Engineer: The target is a DUF2993 domain-containing protein from an Acidobacteriota bacterium, possibly just one domain: MPRLIQWDTLDVRINGDKLNAFVQTMRVAPIERLQLEFQNGRLRVSGAIRKIISVPFSVDIPEILANGRSMRVPLRSASAFGGIPIPQFLFGLMKSRLPAHLVRYEEPATLVISLDRFLPTFIDAEIQKIWIIDGGLAVTLGRGGADLPESEEPNGADTDRSDRVAQ

The starting minibinder, our first baseline, has 63 residues: SKKKELMRLAVAELTIEGLEYKAGDLRDALKNGASEEEVEKILSQMREVVDFGRAWLKKVAAQ

Backbone model:
């Protein structure tokens, strides 16, 4: 129960360029060239849908919300192509194509993204607040703590080190 | 142009895909004894798909 490090709040930032690079390694057919842009307090998601030819899309997401150690991305306010509202039920088309270990789809039209994979395992706190900033995401973690990483102890190595003790 | 016409065809195909999705929902709802309200909701959603596709096609035509 006692932890080496404890805090009441911890402010961190998620680097948008690094997050964008990671997202581009994901393969969610039929979507190509998925990109994230963090500008003016808004998130723009762009890419292309492969059909007869590639059809470009761009979606503006105005907010991201905290949910435990996950973030919720409500798509209910998303719009495309300079403001054409996207019918929110259409996001249900993608739920079977999401990488389930990272992203869950919740009705009506909300993505729930686990941050456990991106947070070091020694950080044990929930998200109080998350919001979009220029260049990425700002996150405030609530009360938590961290312990020392457990040392690896090679068997038999200690006898060699005792030879160096001046006796 | 040829690219614009191909883009129109691709957007129409995506609109058809959205309609097929909701038509499947309608079929399932009817099999499960859905209320008139549930059926009307799905039919209204199919209209929204058409309206979204028409708006998209108009954007493509304006480019």

What is the site like?

Analyst: It is largely hydrophobic. The binder's first helix lies along the target's Ile49, Lys51, Ile53 and Val55 and reaches Leu93. Its second covers the target's Phe81, Ile84 through Pro87, and Phe89. Structures and binding outcomes here are all computed, never measured.

Engineer: Could isoleucine in place of the binder's Leu9, with phenylalanine in place of Glu48, give a tighter hold?

Analyst: No, a looser hold is predicted. Leu9 only grazes target Ile52, while Glu48 rests against target Phe89. An aromatic partner for Phe89 sounds reasonable, but the candidate has no reliable pose to explain the loss.

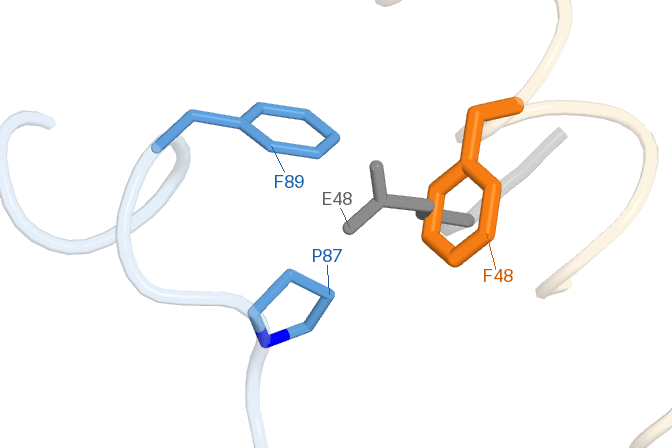
Phenylalanine in place of Glu48 near target Pro87 and Phe89, with old side chains gray, new ones orange and target residues blue. Throughout, dashed lines are the polar contacts of just the one model drawn; a bond that most other predictions lack is treated as absent in the text.

Engineer: How's binding affected by glutamine in place of Glu17, phenylalanine in place of Glu48, leucine in place of Phe52 and glutamate in place of Ala55?

Analyst: Very negatively, in the prediction, with no dependable pose. Glu17's salt bridge to target Lys51 is forfeited, Phe52's ring leaves the target's Ile84 to Pro87 stretch, and a charge replaces the alanine beside target Ile84. Any could contribute.

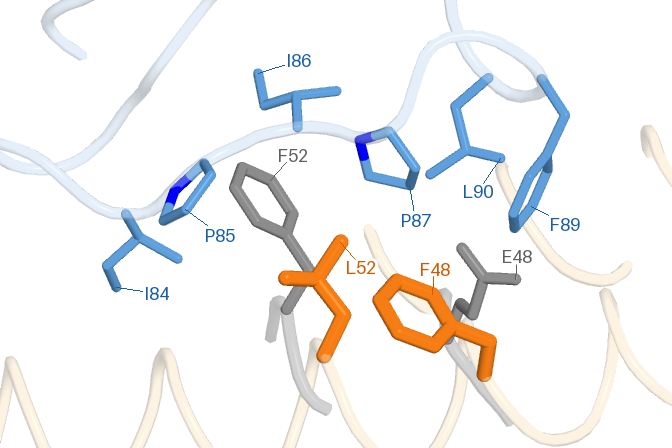
Leucine in place of Phe52 and phenylalanine in place of Glu48, near target Ile84 through Pro87 and Phe89.

Engineer: Consider glutamate in place of both Met7 and Trp56. Does it raise, lower or preserve binding?

Analyst: It lowers predicted binding. Met7 touches target Ile53, Val55 and Pro56, and Trp56 touches target Val55 and Phe81. The new pose is uncertain, but charges probably suit these greasy surfaces poorly.

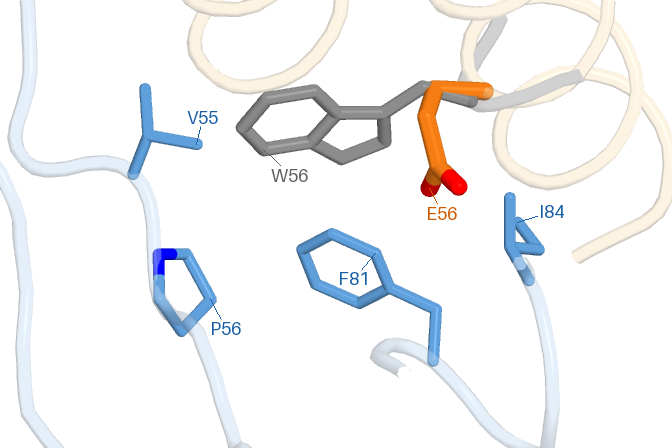
Glutamate in place of Trp56, overlaid on the baseline pose near target Val55 and Phe81.

Engineer: Does isoleucine in place of Lys3, with valine in place of Lys22, reduce affinity?

Analyst: Yes, predicted affinity falls sharply, and no pose is trustworthy. Lys3 just brushes target Ile53, while Lys22 lies against target Phe89. Valine may lack the reach, and both replacements branch near the backbone, which helices tend to dislike.

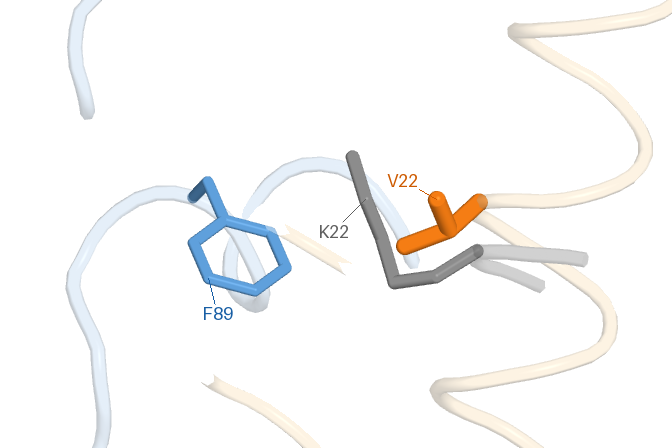
Valine in place of Lys22, beside target Phe89.

Engineer: Is binding enhanced by aspartate in place of Ala10 and alanine in place of Trp56?

Analyst: Yes, enhanced in the model, so this becomes the baseline. Ala10 hardly meets the target, whereas Asp10 hydrogen-bonds to the backbone of target Ile52 and Ile53. Ala56 keeps contact with target Phe81, which the binder's Val11, Leu14 and Phe52 now reach too. Removing the bulky tryptophan may let them close in, though the two mutations' effects can't be separated.

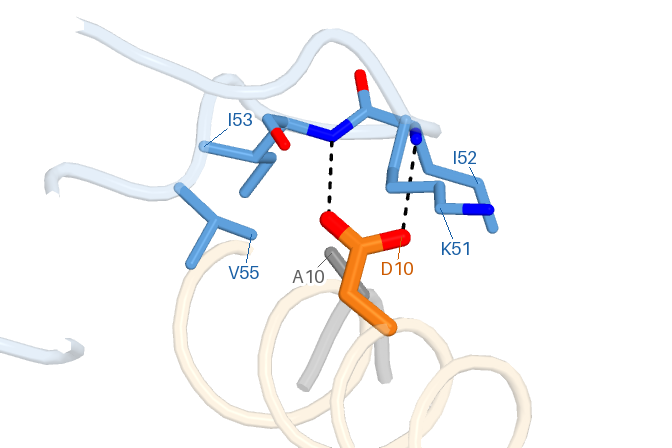
Aspartate in place of Ala10, near target Lys51, Ile52, Ile53 and Val55.

Engineer: Could isoleucine in place of Gln45, with methionine in place of Phe52, tighten the hold?

Analyst: No, the computed hold is far looser. Gln45 sits against target Phe89, and Phe52 spans target Phe81 and Ile84 through Pro87. Without a credible new pose, I can't say which change matters.

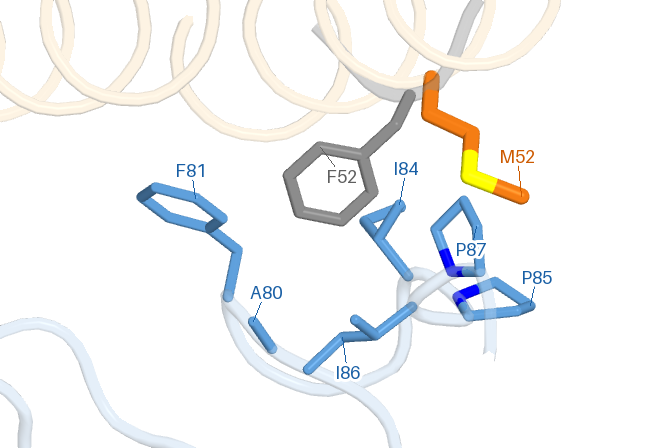
Methionine in place of Phe52, overlaid on the baseline pose near target Phe81 and Ile84 through Pro87.

Engineer: How's binding affected by isoleucine in place of both Leu6 and Met7, methionine in place of Glu13 and valine in place of Tyr21?

Analyst: The predicted effect is strongly negative, leaving the pose unresolved. Leu6 and Met7 meet target Ile53, Glu13 skims target Lys51, and Tyr21 covers target Gly92 and Leu93. Valine probably can't fill in for that ring, though the other mutations may contribute.

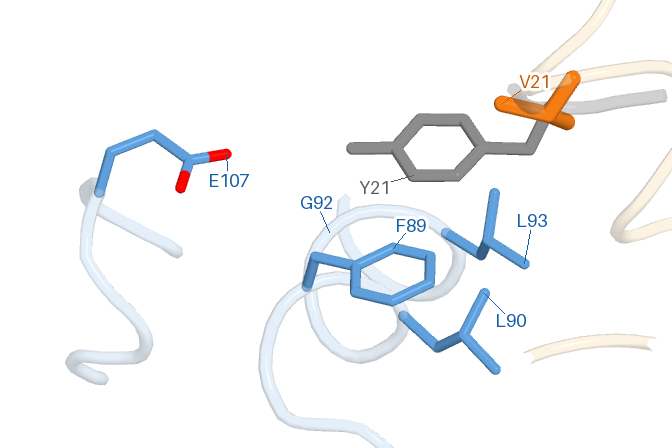
Valine in place of Tyr21, near target Phe89, Gly92 and Leu93.

Engineer: Consider arginine in place of Lys3 and alanine in place of Asp10. Is binding raised, lowered or preserved?

Analyst: Raised, by the prediction, and both carry forward. Arg3 settles against target Ile53, and Met7 gains target Phe81. Ala10 touches target Lys51 but gives up the backbone hydrogen bonds, so those are apparently dispensable here. The new packing may compensate.

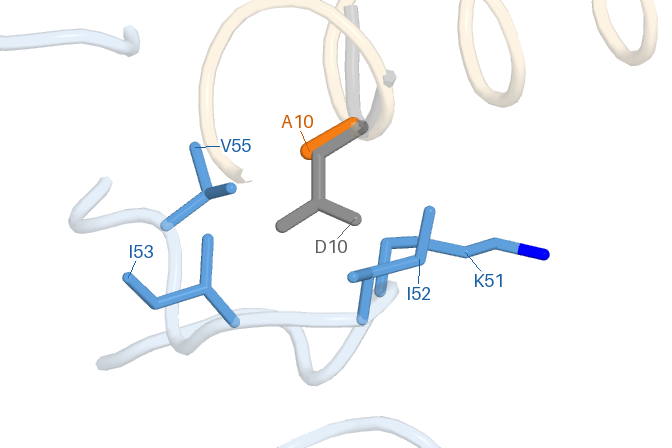
Alanine in place of Asp10, near target Lys51, Ile52, Ile53 and Val55.

Engineer: Does affinity drop with aspartate in place of Ala10, phenylalanine in place of Leu14, tryptophan in place of Glu17 and methionine in place of Phe52?

Analyst: No, predicted affinity rises, making this the baseline. Asp10 hydrogen-bonds to the backbone of target Ile52, Ile53 and Ser54. Phe14 keeps leucine's contacts with target Val55 and Phe81, exchanging Lys51 for Ile49. Trp17 trades the salt bridge for broad packing on target Pro30, Ile49, Lys51 and Leu93. Met52 keeps target Ile86 and Pro87 and adds Leu90, but leaves Phe81, Ile84 and Pro85. Fuller hydrophobic coverage by the first helix may help, but credit belongs to the set. Methionine 52 also appears in an earlier loss, so context seems to matter.

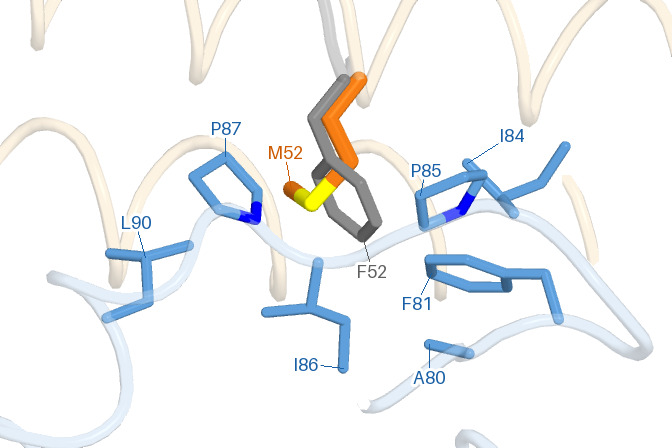
Methionine in place of Phe52, near target Phe81, Ile84 through Pro87, and Leu90.

Engineer: Is binding enhanced by glutamine in place of Val11, isoleucine in place of Phe14, phenylalanine in place of Tyr21 and tyrosine in place of Gln45?

Analyst: No, it is predicted to be greatly diminished, with no convincing pose. Val11 and Phe14 both meet target Phe81, so polarity at one and a lost ring at the other could be costly. Tyr21's hydroxyl also goes, and a bulkier residue arrives beside target Phe89.

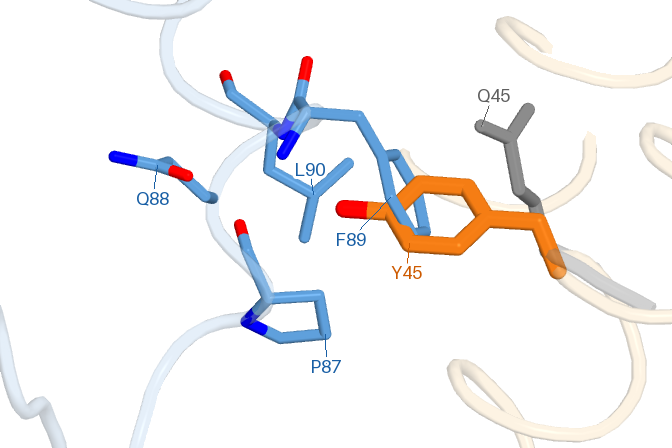
Tyrosine in place of Gln45, overlaid on the baseline pose near target Pro87 through Leu90.

Engineer: Could tryptophan in place of Leu6, isoleucine in place of Glu13, asparagine in place of Tyr21 and serine in place of Lys59 tighten the hold?

Analyst: No, a much looser hold is expected. Trp6 shifts from target Ile53 to Ile52, Ile13 loses target Lys51, and Asn21 loses target Gly92. Ser59 hydrogen-bonds to target Phe81's backbone instead of Gly82's and packs less widely. Asp10 also loses its bond to target Ser54. Together, these suggest a poorer fit across the site.

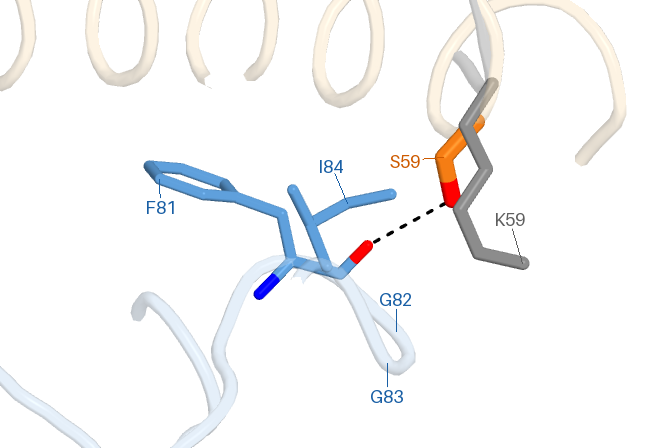
Serine in place of Lys59, near target Phe81 through Ile84.

Engineer: How's binding affected by leucine in place of Phe14 and valine in place of Ala56?

Analyst: Very negatively, as modelled. Val56 adds target Ile84, but Leu14 and Val11 both lose target Phe81, and Asp10's backbone bonding shifts from target Ser54 to Lys51. Valine may hold Phe81 away from the first helix. Leucine serves at 14 in earlier baselines, so I wouldn't blame it alone.

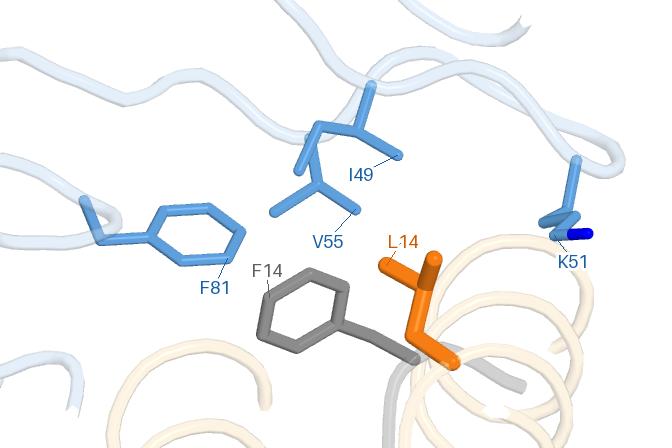
Leucine in place of Phe14, near target Ile49, Lys51, Val55 and Phe81.

Engineer: Consider histidine in place of Arg3, glutamine in place of both Leu9 and Glu13, and isoleucine in place of Val11. Does that raise, lower or preserve binding?

Analyst: It lowers computed binding. His3 stays marginal, Gln9 gains target Ile52, and Ile11 keeps target Phe81. However, Gln13 draws back from target Lys51 and Ile52, and Asp10 loses its bond to target Ser54. A weaker grip on that loop may outweigh the gains.

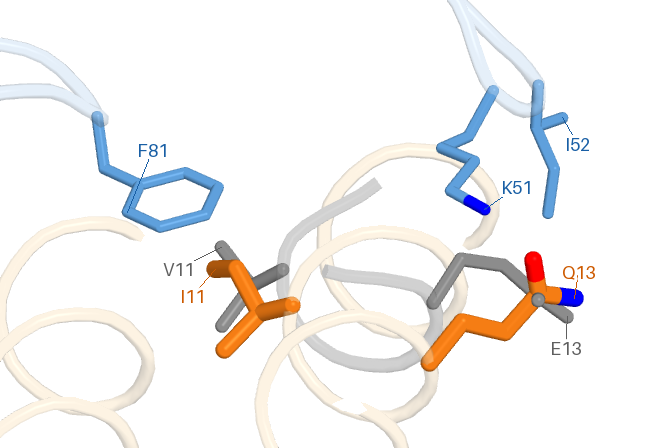
Glutamine in place of Glu13 and isoleucine in place of Val11, near target Lys51, Ile52 and Phe81.

Engineer: Does glutamate in place of Arg3, with alanine in place of Phe14, reduce affinity?

Analyst: Yes, it reduces predicted affinity. Position 3 scarcely reaches target Ile53 either way. Ala14 keeps target Phe81 but loses Ile49 and Val55, probably leaving a hydrophobic gap. Asp10's bond to target Ser54 disappears again.

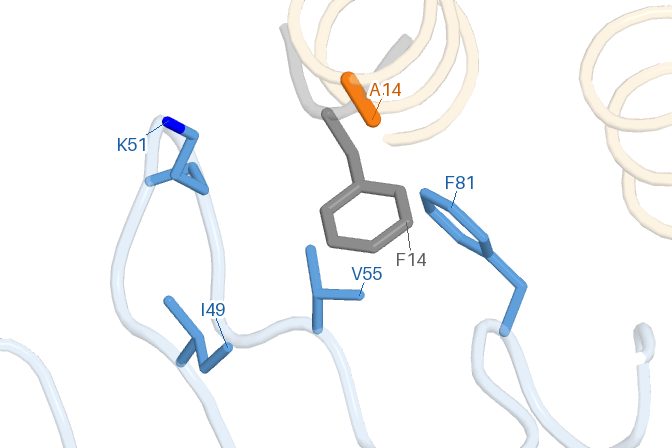
Alanine in place of Phe14, near target Ile49, Lys51, Val55 and Phe81.

Engineer: Is binding enhanced by methionine in place of Leu6 and leucine in place of Val49?

Analyst: No, diminished in the prediction. Met6 adds target Ile52 to Ile53, and Leu49 keeps target Phe89 and Leu90. Target Leu90 now meets Phe14 instead of Met52, but these modest changes don't clearly explain the loss.

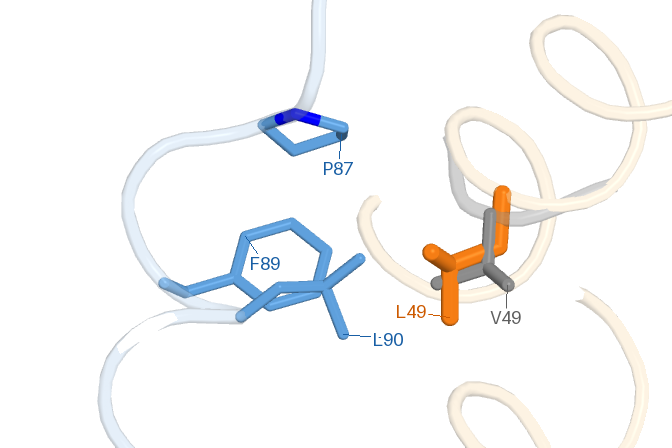
Leucine in place of Val49, near target Pro87, Phe89 and Leu90.

Engineer: Could valine in place of Asp10, with phenylalanine in place of Ala56, give a tighter hold?

Analyst: No, the predicted hold is far looser and the pose unreliable. Valine's side chain can't hydrogen-bond to the target loop, though alanine manages without doing so. Valine's branching, or crowding of target Phe81 by the new ring, might be the problem.

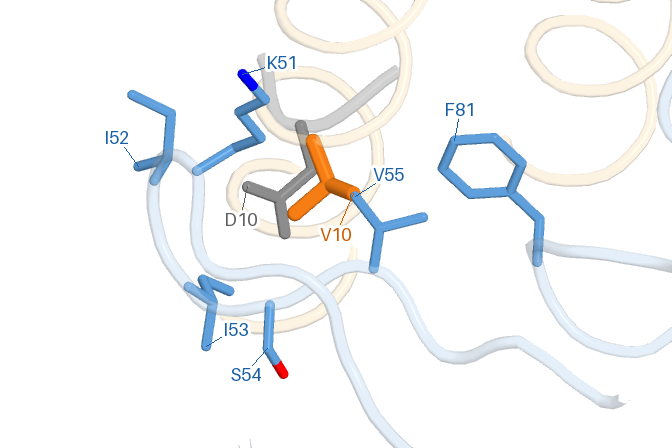
Valine in place of Asp10, overlaid on the baseline pose near target Lys51 through Val55 and Phe81.

Engineer: Which design comes out best overall?

Analyst: The baseline with Arg3, Asp10, Phe14, Trp17, Met52 and Ala56, predicted to bind far better than the start, with a confidently modelled interface: SKRKELMRLDVAEFTIWGLEYKAGDLRDALKNGASEEEVEKILSQMREVVDMGRAALKKVAAQ

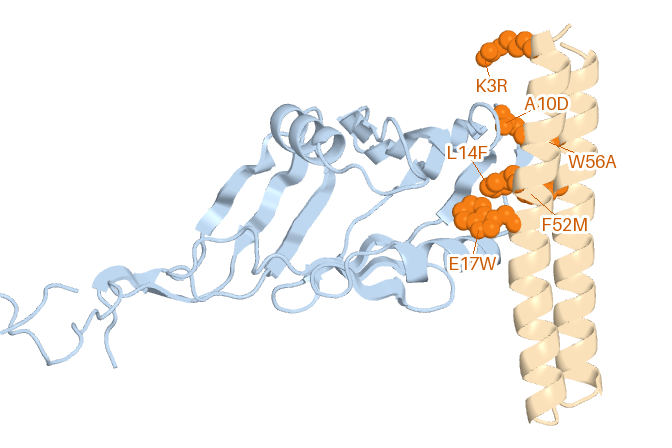
The final complex, with the target pale blue, the binder pale orange and side chains that differ from the start as orange spheres.

Engineer: So what does this target want from a binder?

Analyst: The predictions favor large aromatics at binder positions 14 and 17, covering target Ile49, Val55, Phe81 and Leu93, alongside Asp10 bonding to the target's Ile52 to Ser54 backbone. Target Phe81 seems best served by compact Val11 and small Ala56, with Lys59 reaching Gly82's backbone. Flexible, nonpolar Met52 fits target Ile86, Pro87 and Leu90 in this setting.

They also favor keeping Tyr21 over target Gly92 and Leu93, and Lys22, Gln45, Glu48 and Val49 around target Phe89, since every candidate altering them fares worse. Avoid shrinking binder position 14 or 21, enlarging Ala56, or putting charge at positions 7 and 56. Mutations always come in groups here, so each single-position preference remains an inference.